# Side-chain replacements in a minibinder against a DUF952 protein

The target is a DUF952 domain-containing protein from Alphaproteobacteria.

Target sequence: MGSLWRDVATQREGSQSLCNAHRGDAKESSRAMLPPDRLTRAIPHGKTMAMILIYKLFRAAEYDALVAAGETAGAPVDLADGYVHFSTGDQVAVTAAKHFAGVGGLKLLAIDADALGDDLKWEVSRGGALFPHLYRKLRVADVVWVRDLPLQDGQHQFDGVTL

Starting minibinder: MKKSLKLTIIIIFRIDDFEFVFPFENLEDFKKRIEKFAYRLKNNPENFGELLGESEIKEFLEEFSRRFEAAEKEKLQ

Predicted structure:
Amino acid sequence: MGSLWRDVATQREGSQSLCNAHRGDAKESSRAMLPPDRLTRAIPHGKTMAMILIYKLFRAAEYDALVAAGETAGAPVDLADGYVHFSTGDQVAVTAAKHFAGVGGLKLLAIDADALGDDLKWEVSRGGALFPHLYRKLRVADVVWVRDLPLQDGQHQFDGVTL
Amino acid sequence: MKKSLKLTIIIIFRIDDFEFVFPFENLEDFKKRIEKFAYRLKNNPENFGELLGESEIKEFLEEFSRRFEAAEKEKLQ
């Protein structure tokens, strides 16, 4: 059974609203802004600095395409803007609620922000907050883990994940 | 007709609700990716708990390496 490729039809329903959400905020700030303090964590005694995760929400077909090709330029909004959009742990639930409301079958991808190097830029976007933007294709090797993001009673469930 | 075949192997670990995807083209690349994965597990217990221990990963890597090297030797005969 070729079930891996059966869910192509669900890709259409969410892409339009996502594209509209990200276009208006890019590149408005002329001032250099420091990343949020959560990106410069204190190092515990005798331990390596904890990994700083950023998150991508993909529809199942977008995730499947990443795995199949080994890399992706992103969802349609990412292609349109010329970089891959991510969310911090503080931002991702709001992103899900605003841009993926009612969308089932989402995948939550965690990426190590520090491992992306200089291709990751922190830029002022909606609401004046800094958002992480990757100025290259996302590679499957960049991804630390993936999990399903269940939709229950109209809310995406982040239980079991430390954001 | 001259064509080159490249093989990319993808190993997927599915542990509880988490999925870990490892693409590689050769044994050295695979070892690097698994070592990085083991490092992440060891240094981020709050995110991963006790999904996989370092010793279990090492045993898997040693077994995979033996089988991969044996397969390469048979092809060169």

All structures and outcomes are computed rather than measured, with each effect judged by comparing how modelled interfaces score.

## Asp17Asn + Glu19Lys + Arg40Lys + Asn44His

The reference, meaning the best design so far, is initially the starting binder. Its strand residue Glu19 hydrogen-bonds to target Tyr63 and pairs backbones with target Val146, while its loop residue Asp17 grazes target Val146, Arg147 and Asp148. Binder Arg40 and Asn44 rest against target Met51, and Asn44 also hydrogen-bonds to that residue's backbone. How do these four replacements fare?

Prediction: The variant comes out far behind, with no reliable docking position. Lysine cannot accept a hydrogen bond as glutamate can, which may matter, but any of the four could contribute.

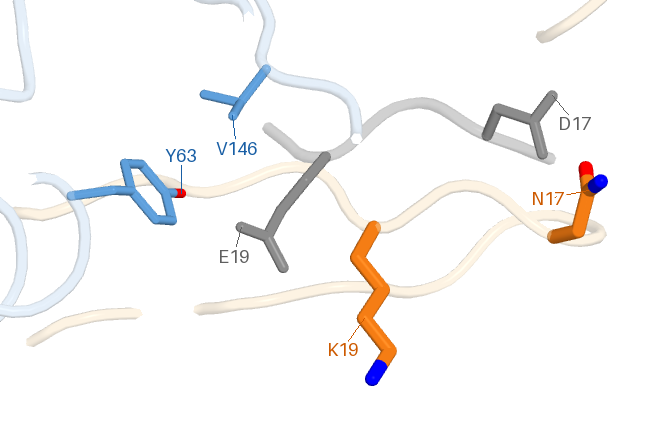
Glu19Lys and Asp17Asn, laid onto the reference pose near target Tyr63 and Val146, with old side chains gray, new ones orange and target residues blue. These views use one predicted model apiece and draw its polar contacts as dashes; the text goes by what most predictions agree on, which may be fewer bonds.

## Ile10Pro + Asn43Ile

Ile10, in the binder's first strand, leans on target Val67. Asn43, in its first helix, has no lasting target contact. What follows from replacing both?

Prediction: This pair is far inferior by the score, and its placement is uncertain. Proline lacks the backbone NH used in strand pairing, making it the likelier culprit, though it is not tested alone.

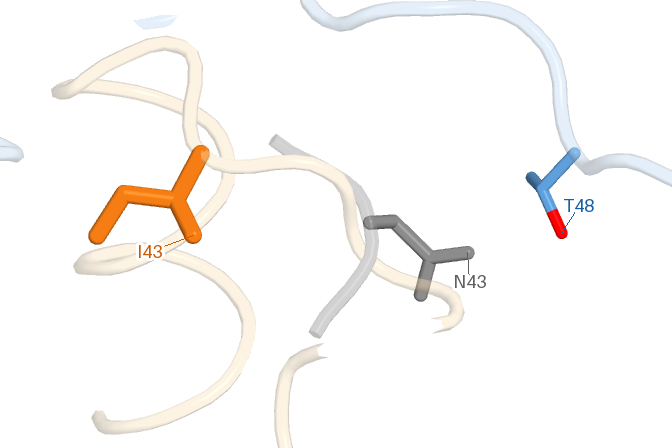
Asn43Ile, laid onto the reference pose near target Thr48.

## Glu19Arg

Binder Glu19 bonds to target Tyr63 and lies along target Val146. What does reversing its charge do?

Prediction: This single replacement falls far behind, leaving no dependable pose. Arginine is longer and donates hydrogen bonds, so the loss suggests that the Tyr63 hydroxyl favors an acceptor of glutamate's reach.

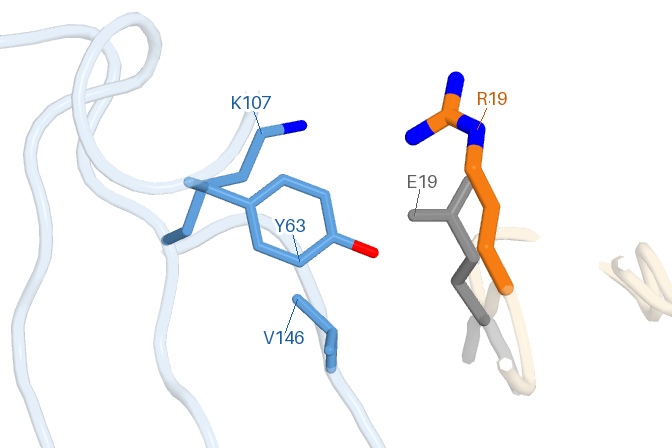
Glu19Arg, laid onto the reference pose near target Tyr63, Lys107 and Val146.

## Phe18Ile + Glu19Asp

In the binder's second strand, Phe18 lies against target Trp145 and Arg147, and Glu19 reaches target Tyr63. How does a smaller side chain at each position compare?

Prediction: The variant is inferior, and the model cannot place it with confidence. Aspartate keeps the charge but may fall short of Tyr63, while isoleucine gives up the flat ring. Either could be responsible.

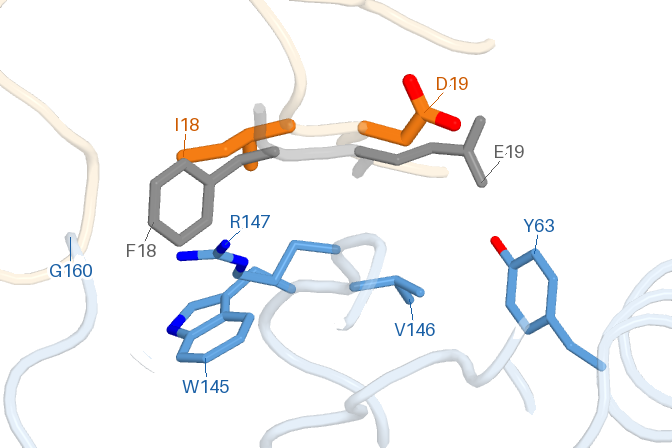
Glu19Asp and Phe18Ile, laid onto the reference pose near target Tyr63, Trp145, Val146 and Arg147.

## Tyr39Arg

Tyr39, in the binder's first helix, makes no consistent contact with the target. Does a positive charge here change anything?

Prediction: The two designs come out about level, and the reference stays. The pose shifts, but Arg39 also finds no regular partner, which probably explains the indifference.

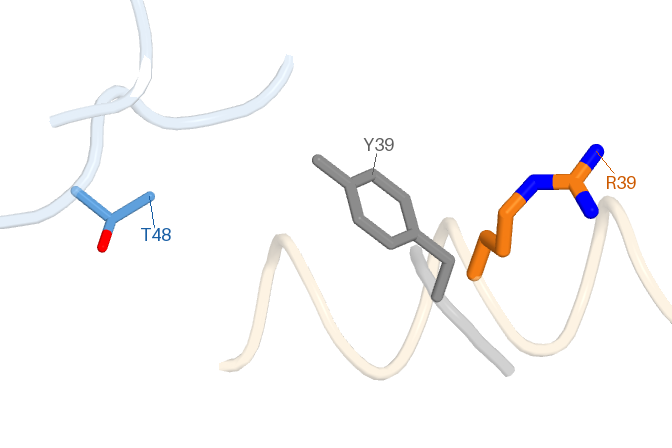
Tyr39Arg near target Thr48.

## Phe18Ile + Phe20Leu + Arg40Ala + Phe48Ile

All three binder phenylalanines touch target Trp145. Phe18 also meets target Arg147, Phe48 meets target Met51 and Val144, and binder Arg40 lies against Met51. What happens with aliphatic side chains throughout?

Prediction: The score puts this variant far behind, and no clear pose emerges. Removing three rings plausibly dismantles the packing around Trp145, although no single replacement can be blamed.

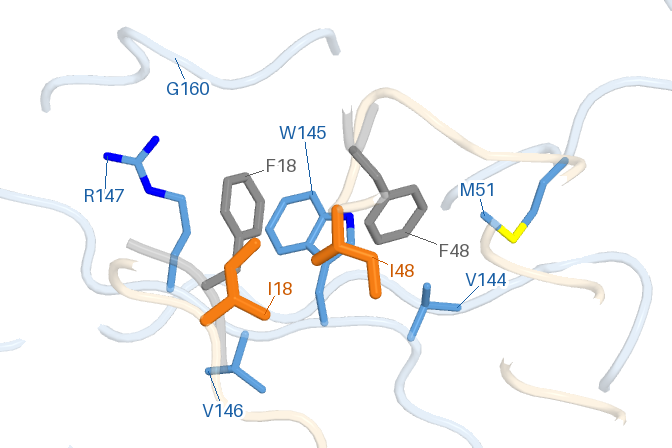
Phe18Ile and Phe48Ile, laid onto the reference pose near target Met51, Val144, Trp145 and Arg147.

## Phe18Met + Glu19Phe

Binder Phe18 covers target Trp145 and Arg147, and binder Glu19 bonds to target Tyr63. What if the ring moves one position along, with methionine in its old place?

Prediction: The result is far inferior, with no trustworthy placement. Phe19 cannot hydrogen-bond through its side chain, and flexible methionine may cover Trp145 less well. The two effects cannot be separated.

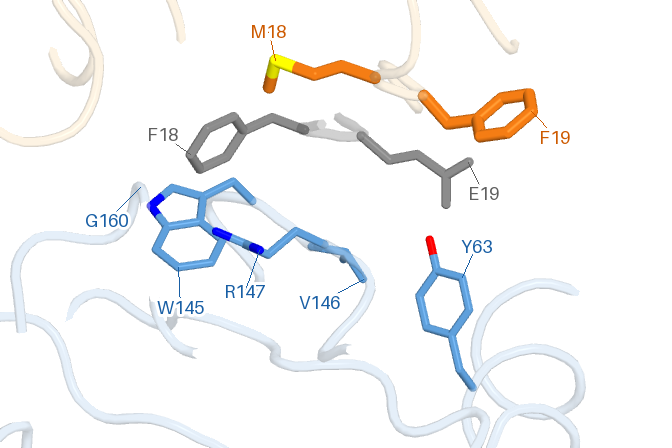
Glu19Phe and Phe18Met, laid onto the reference pose near target Tyr63, Trp145, Val146 and Arg147.

## Val21Gln + Asn43Met

Val21, in the binder's second strand, touches target Val140, whereas binder Asn43 has no regular partner. How do glutamine and methionine compare?

Prediction: They come out behind, and the docking is unresolved. A polar amide probably suits the nonpolar Val140 poorly, though Met43 may share the blame.

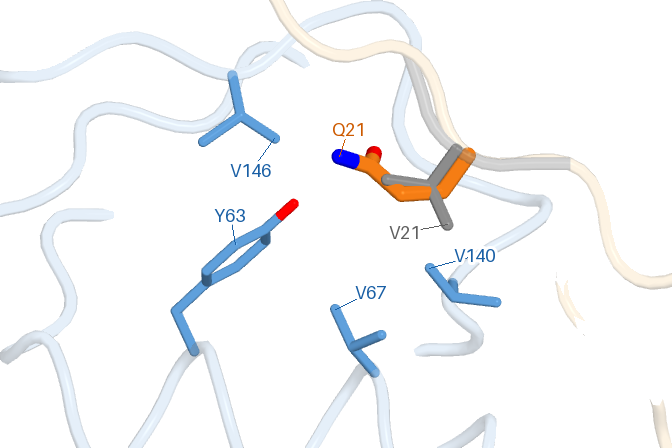
Val21Gln, laid onto the reference pose near target Tyr63, Val67, Val140 and Val146.

## Glu19Phe + Pro23Leu + Arg33Ile + Glu46Met

Binder Glu19 bonds to target Tyr63, and binder Pro23 sits against target Val140. Binder Arg33 and Glu46 only brush target Ala141 and Thr162, respectively. What do four hydrophobic replacements achieve?

Prediction: The variant lands far behind, without a credible pose. Losing the glutamate at position 19 again seems a likely cause, but the other replacements cloud that reading.

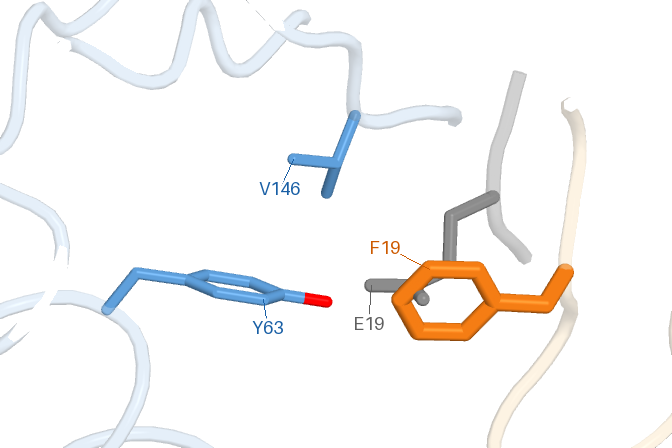
Glu19Phe, laid onto the reference pose near target Tyr63 and Val146.

## Asn47Val

Asn47, in a binder loop, rests on target Leu53. Does a nonpolar side chain make a difference?

Prediction: The score is essentially tied, so the reference is kept. In a shifted pose, Val47 touches target Met51 instead, apparently trading one contact for another of similar value.

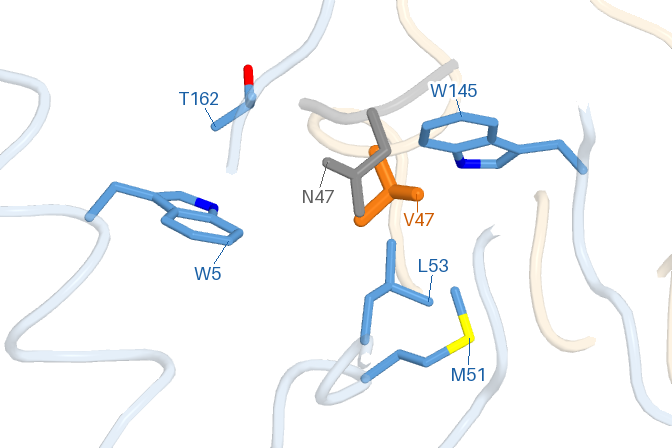
Asn47Val near target Met51, Leu53, Trp145 and Thr162.

## Val21Pro + Asp29Glu

Binder Val21 contacts target Val140, while Asp29, in the binder's first helix, has no steady partner on the target. What comes of proline in the strand and a longer acid in the helix?

Prediction: This variant comes out ahead and becomes the reference, carrying both replacements forward. Pro21 touches target Val140 and Val143, and Glu29 remains unengaged. As the pose shifts, binder Ile10 gains target Val140 and binder Asp17 gains target Arg147. Proline's compact nonpolar ring probably fits the valine patch, although its effect is not isolated.

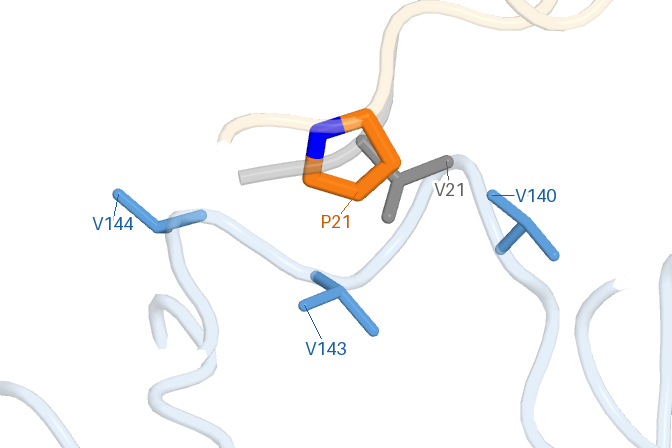
Val21Pro near target Val140, Val143 and Val144, with the old binder laid onto the new pose.

## Phe18Tyr + Pro23Ile + Leu52Met + Ser55Tyr

Binder Phe18 lies on target Trp145 and Arg147, and binder Pro23 now meets target Val140 and Ala141. Binder Leu52 and Ser55 lack persistent target contacts. How does this set compare?

Prediction: It is inferior by the score and docks differently. Tyr18 keeps both partners and adds a hydrogen bond to the backbone of target Gly160, while Ile23 loses Ala141. Met52 and Tyr55 stay unengaged. An extra hydrogen bond thus does not guarantee a better design.

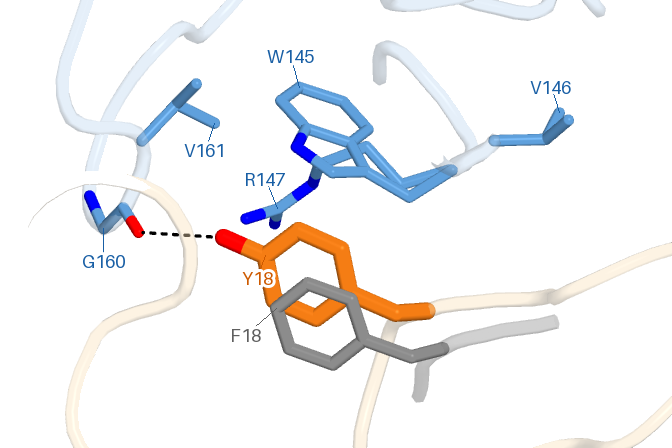
Phe18Tyr near target Trp145, Arg147 and Gly160, with the old binder laid onto the new pose.

## Ile10Phe + Phe20Tyr

Binder Ile10 spans target Val67 and Val140, and binder Phe20 touches target Trp145. What do larger side chains do here?

Prediction: The variant trails the reference. Phe10 keeps only Val140, while Tyr20 stays on Trp145. In the shifted pose, binder Arg33 gains target Ala141, but binder Glu19 loses its bond to target Tyr63, binder Asp17 leaves target Arg147, and binder Phe48 leaves Trp145. The added bulk may push the binder out of alignment.

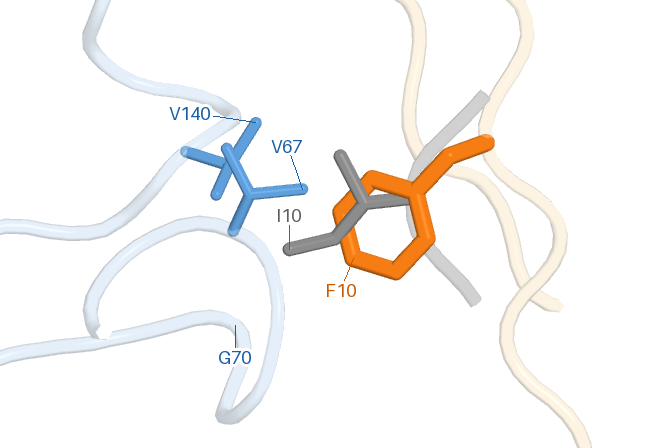
Ile10Phe near target Val67, Gly70 and Val140, with the old binder laid onto the new pose.

## Ile15Asp + Phe18Leu + Asn44Leu + Leu52Tyr

Binder Phe18 meets target Trp145 and Arg147, and binder Asn44 both touches target Met51 and bonds to its backbone. Binder Ile15 and Leu52 have no stable target contacts. How does the combination fare?

Prediction: It comes out behind, in a different pose. Leu18 retains both partners, and Asp15 and Tyr52 find none. Leu44 still touches Met51 but cannot supply the hydrogen bond. That loss and the missing ring at position 18 are both plausible causes.

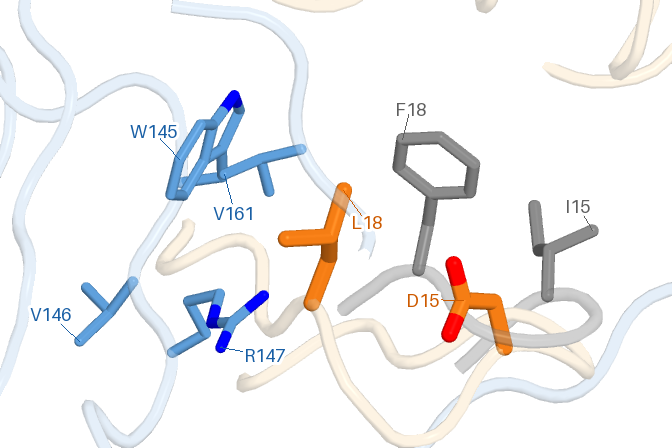
Phe18Leu and Ile15Asp near target Trp145, Val146 and Arg147, with the old binder laid onto the new pose.

## Lys2Asn + Ile12Arg + Asn47Gln + Gly53Thr

Binder Asn47 now contacts target Met51 and Leu53, and its backbone bonds to target Trp145. Binder Ile12 skims target Tyr63 and Val67, while binder Lys2 and Gly53 have no regular partners. What do these polar replacements bring?

Prediction: The variant is superior, and all four enter the reference. In a different pose, Gln47 keeps Leu53 and exchanges Met51 and Trp145 for target Thr162, touching it and bonding to its backbone. The other three positions engage no more than before. Glutamine's longer reach may help, but the credit belongs to the group.

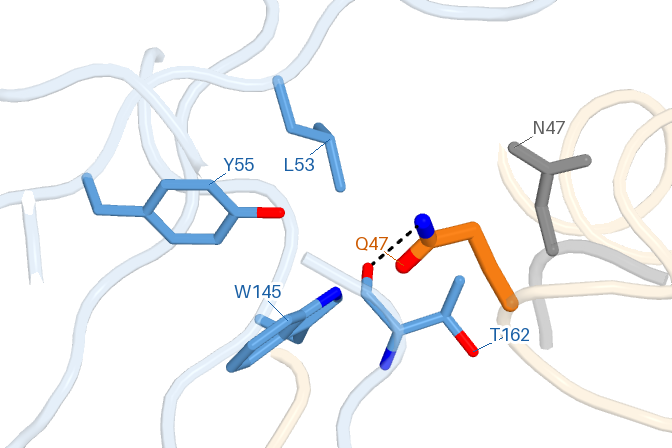
Asn47Gln near target Leu53, Tyr55, Trp145 and Thr162, with the old binder laid onto the new pose.

## Glu46Ser

Glu46, in a binder loop, hydrogen-bonds through its backbone to target Thr162. Does its side chain matter?

Prediction: Serine comes out behind. The pose shifts, yet Ser46 keeps the Thr162 bond and adds a backbone-to-backbone bond with target Ser30. These contacts do not explain the decline.

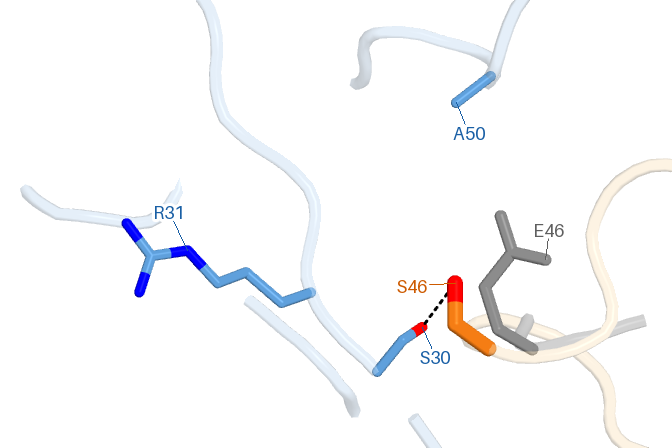
Glu46Ser near target Ser30, Arg31 and Ala50.

## Asp17Gly

In the current reference, Asp17, in the loop between the binder's strands, only grazes target Val146 and Arg147. What does removing its side chain do?

Prediction: Glycine comes out ahead and is carried forward. The pose changes, although Gly17 is just as lightly engaged, so its contacts offer no explanation. Glycine's backbone freedom may ease the turn between the strands.

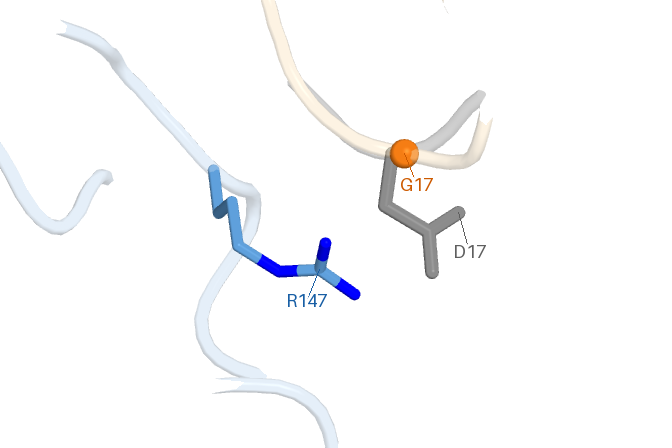
Asp17Gly near target Arg147.

## Phe18Leu

Binder Phe18 still lies against target Trp145 and Arg147. How does leucine perform as the only replacement?

Prediction: It is far inferior by the score. Leu18 touches the same residues, but the binder sits differently. A flat aromatic ring probably fits against tryptophan and arginine better than a branched chain does, consistent with the earlier variants that remove it.

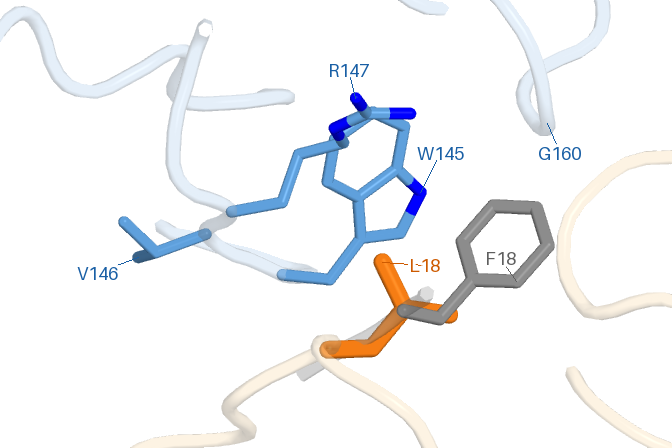
Phe18Leu near target Trp145, Val146, Arg147 and Gly160.

## The overall best design

The best design combines Lys2Asn + Ile12Arg + Asp17Gly + Val21Pro + Asp29Glu + Asn47Gln + Gly53Thr. It comes out far ahead of the start, with a confidently predicted interface.

Final sequence: MNKSLKLTIIIRFRIDGFEFPFPFENLEEFKKRIEKFAYRLKNNPEQFGELLTESEIKEFLEEFSRRFEAAEKEKLQ

It also engages the target's N-terminal region. Binder Lys6, Thr8 and Ile10 pair backbones with target Glu13, Gln11 and Ala9, respectively, and binder Phe60, Glu63, Phe64 and Arg67 gather around target Trp5. Binder Arg40 forms a salt bridge with target Asp112.

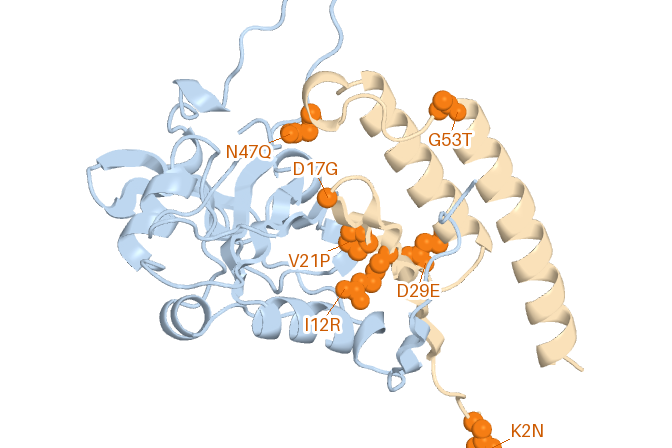
The whole final complex, with the target pale blue, the binder pale orange and side chains that differ from the start as orange spheres.

## What this target wants from a binder

The predictions most clearly favor glutamate at binder position 19, bonding to target Tyr63 while pairing backbones with target Val146, and phenylalanine at position 18, against target Trp145 and Arg147. Glycine is favored over aspartate in the adjoining turn at 17, and glutamate over serine at 46.

Evidence from combined replacements is less certain. It supports keeping binder Phe20 and Phe48 around target Trp145, and compact nonpolar residues, Ile10, Pro21 and Pro23, around target Val140. It also supports binder Arg40 and Asn44 at target Met51, with Gln47 reaching target Thr162.

The predictions argue against reversing the charge at binder position 19 or removing the ring at 18. More tentatively, they disfavor a shorter or hydrophobic side chain at 19, a polar one at 21, and proline or extra bulk at 10.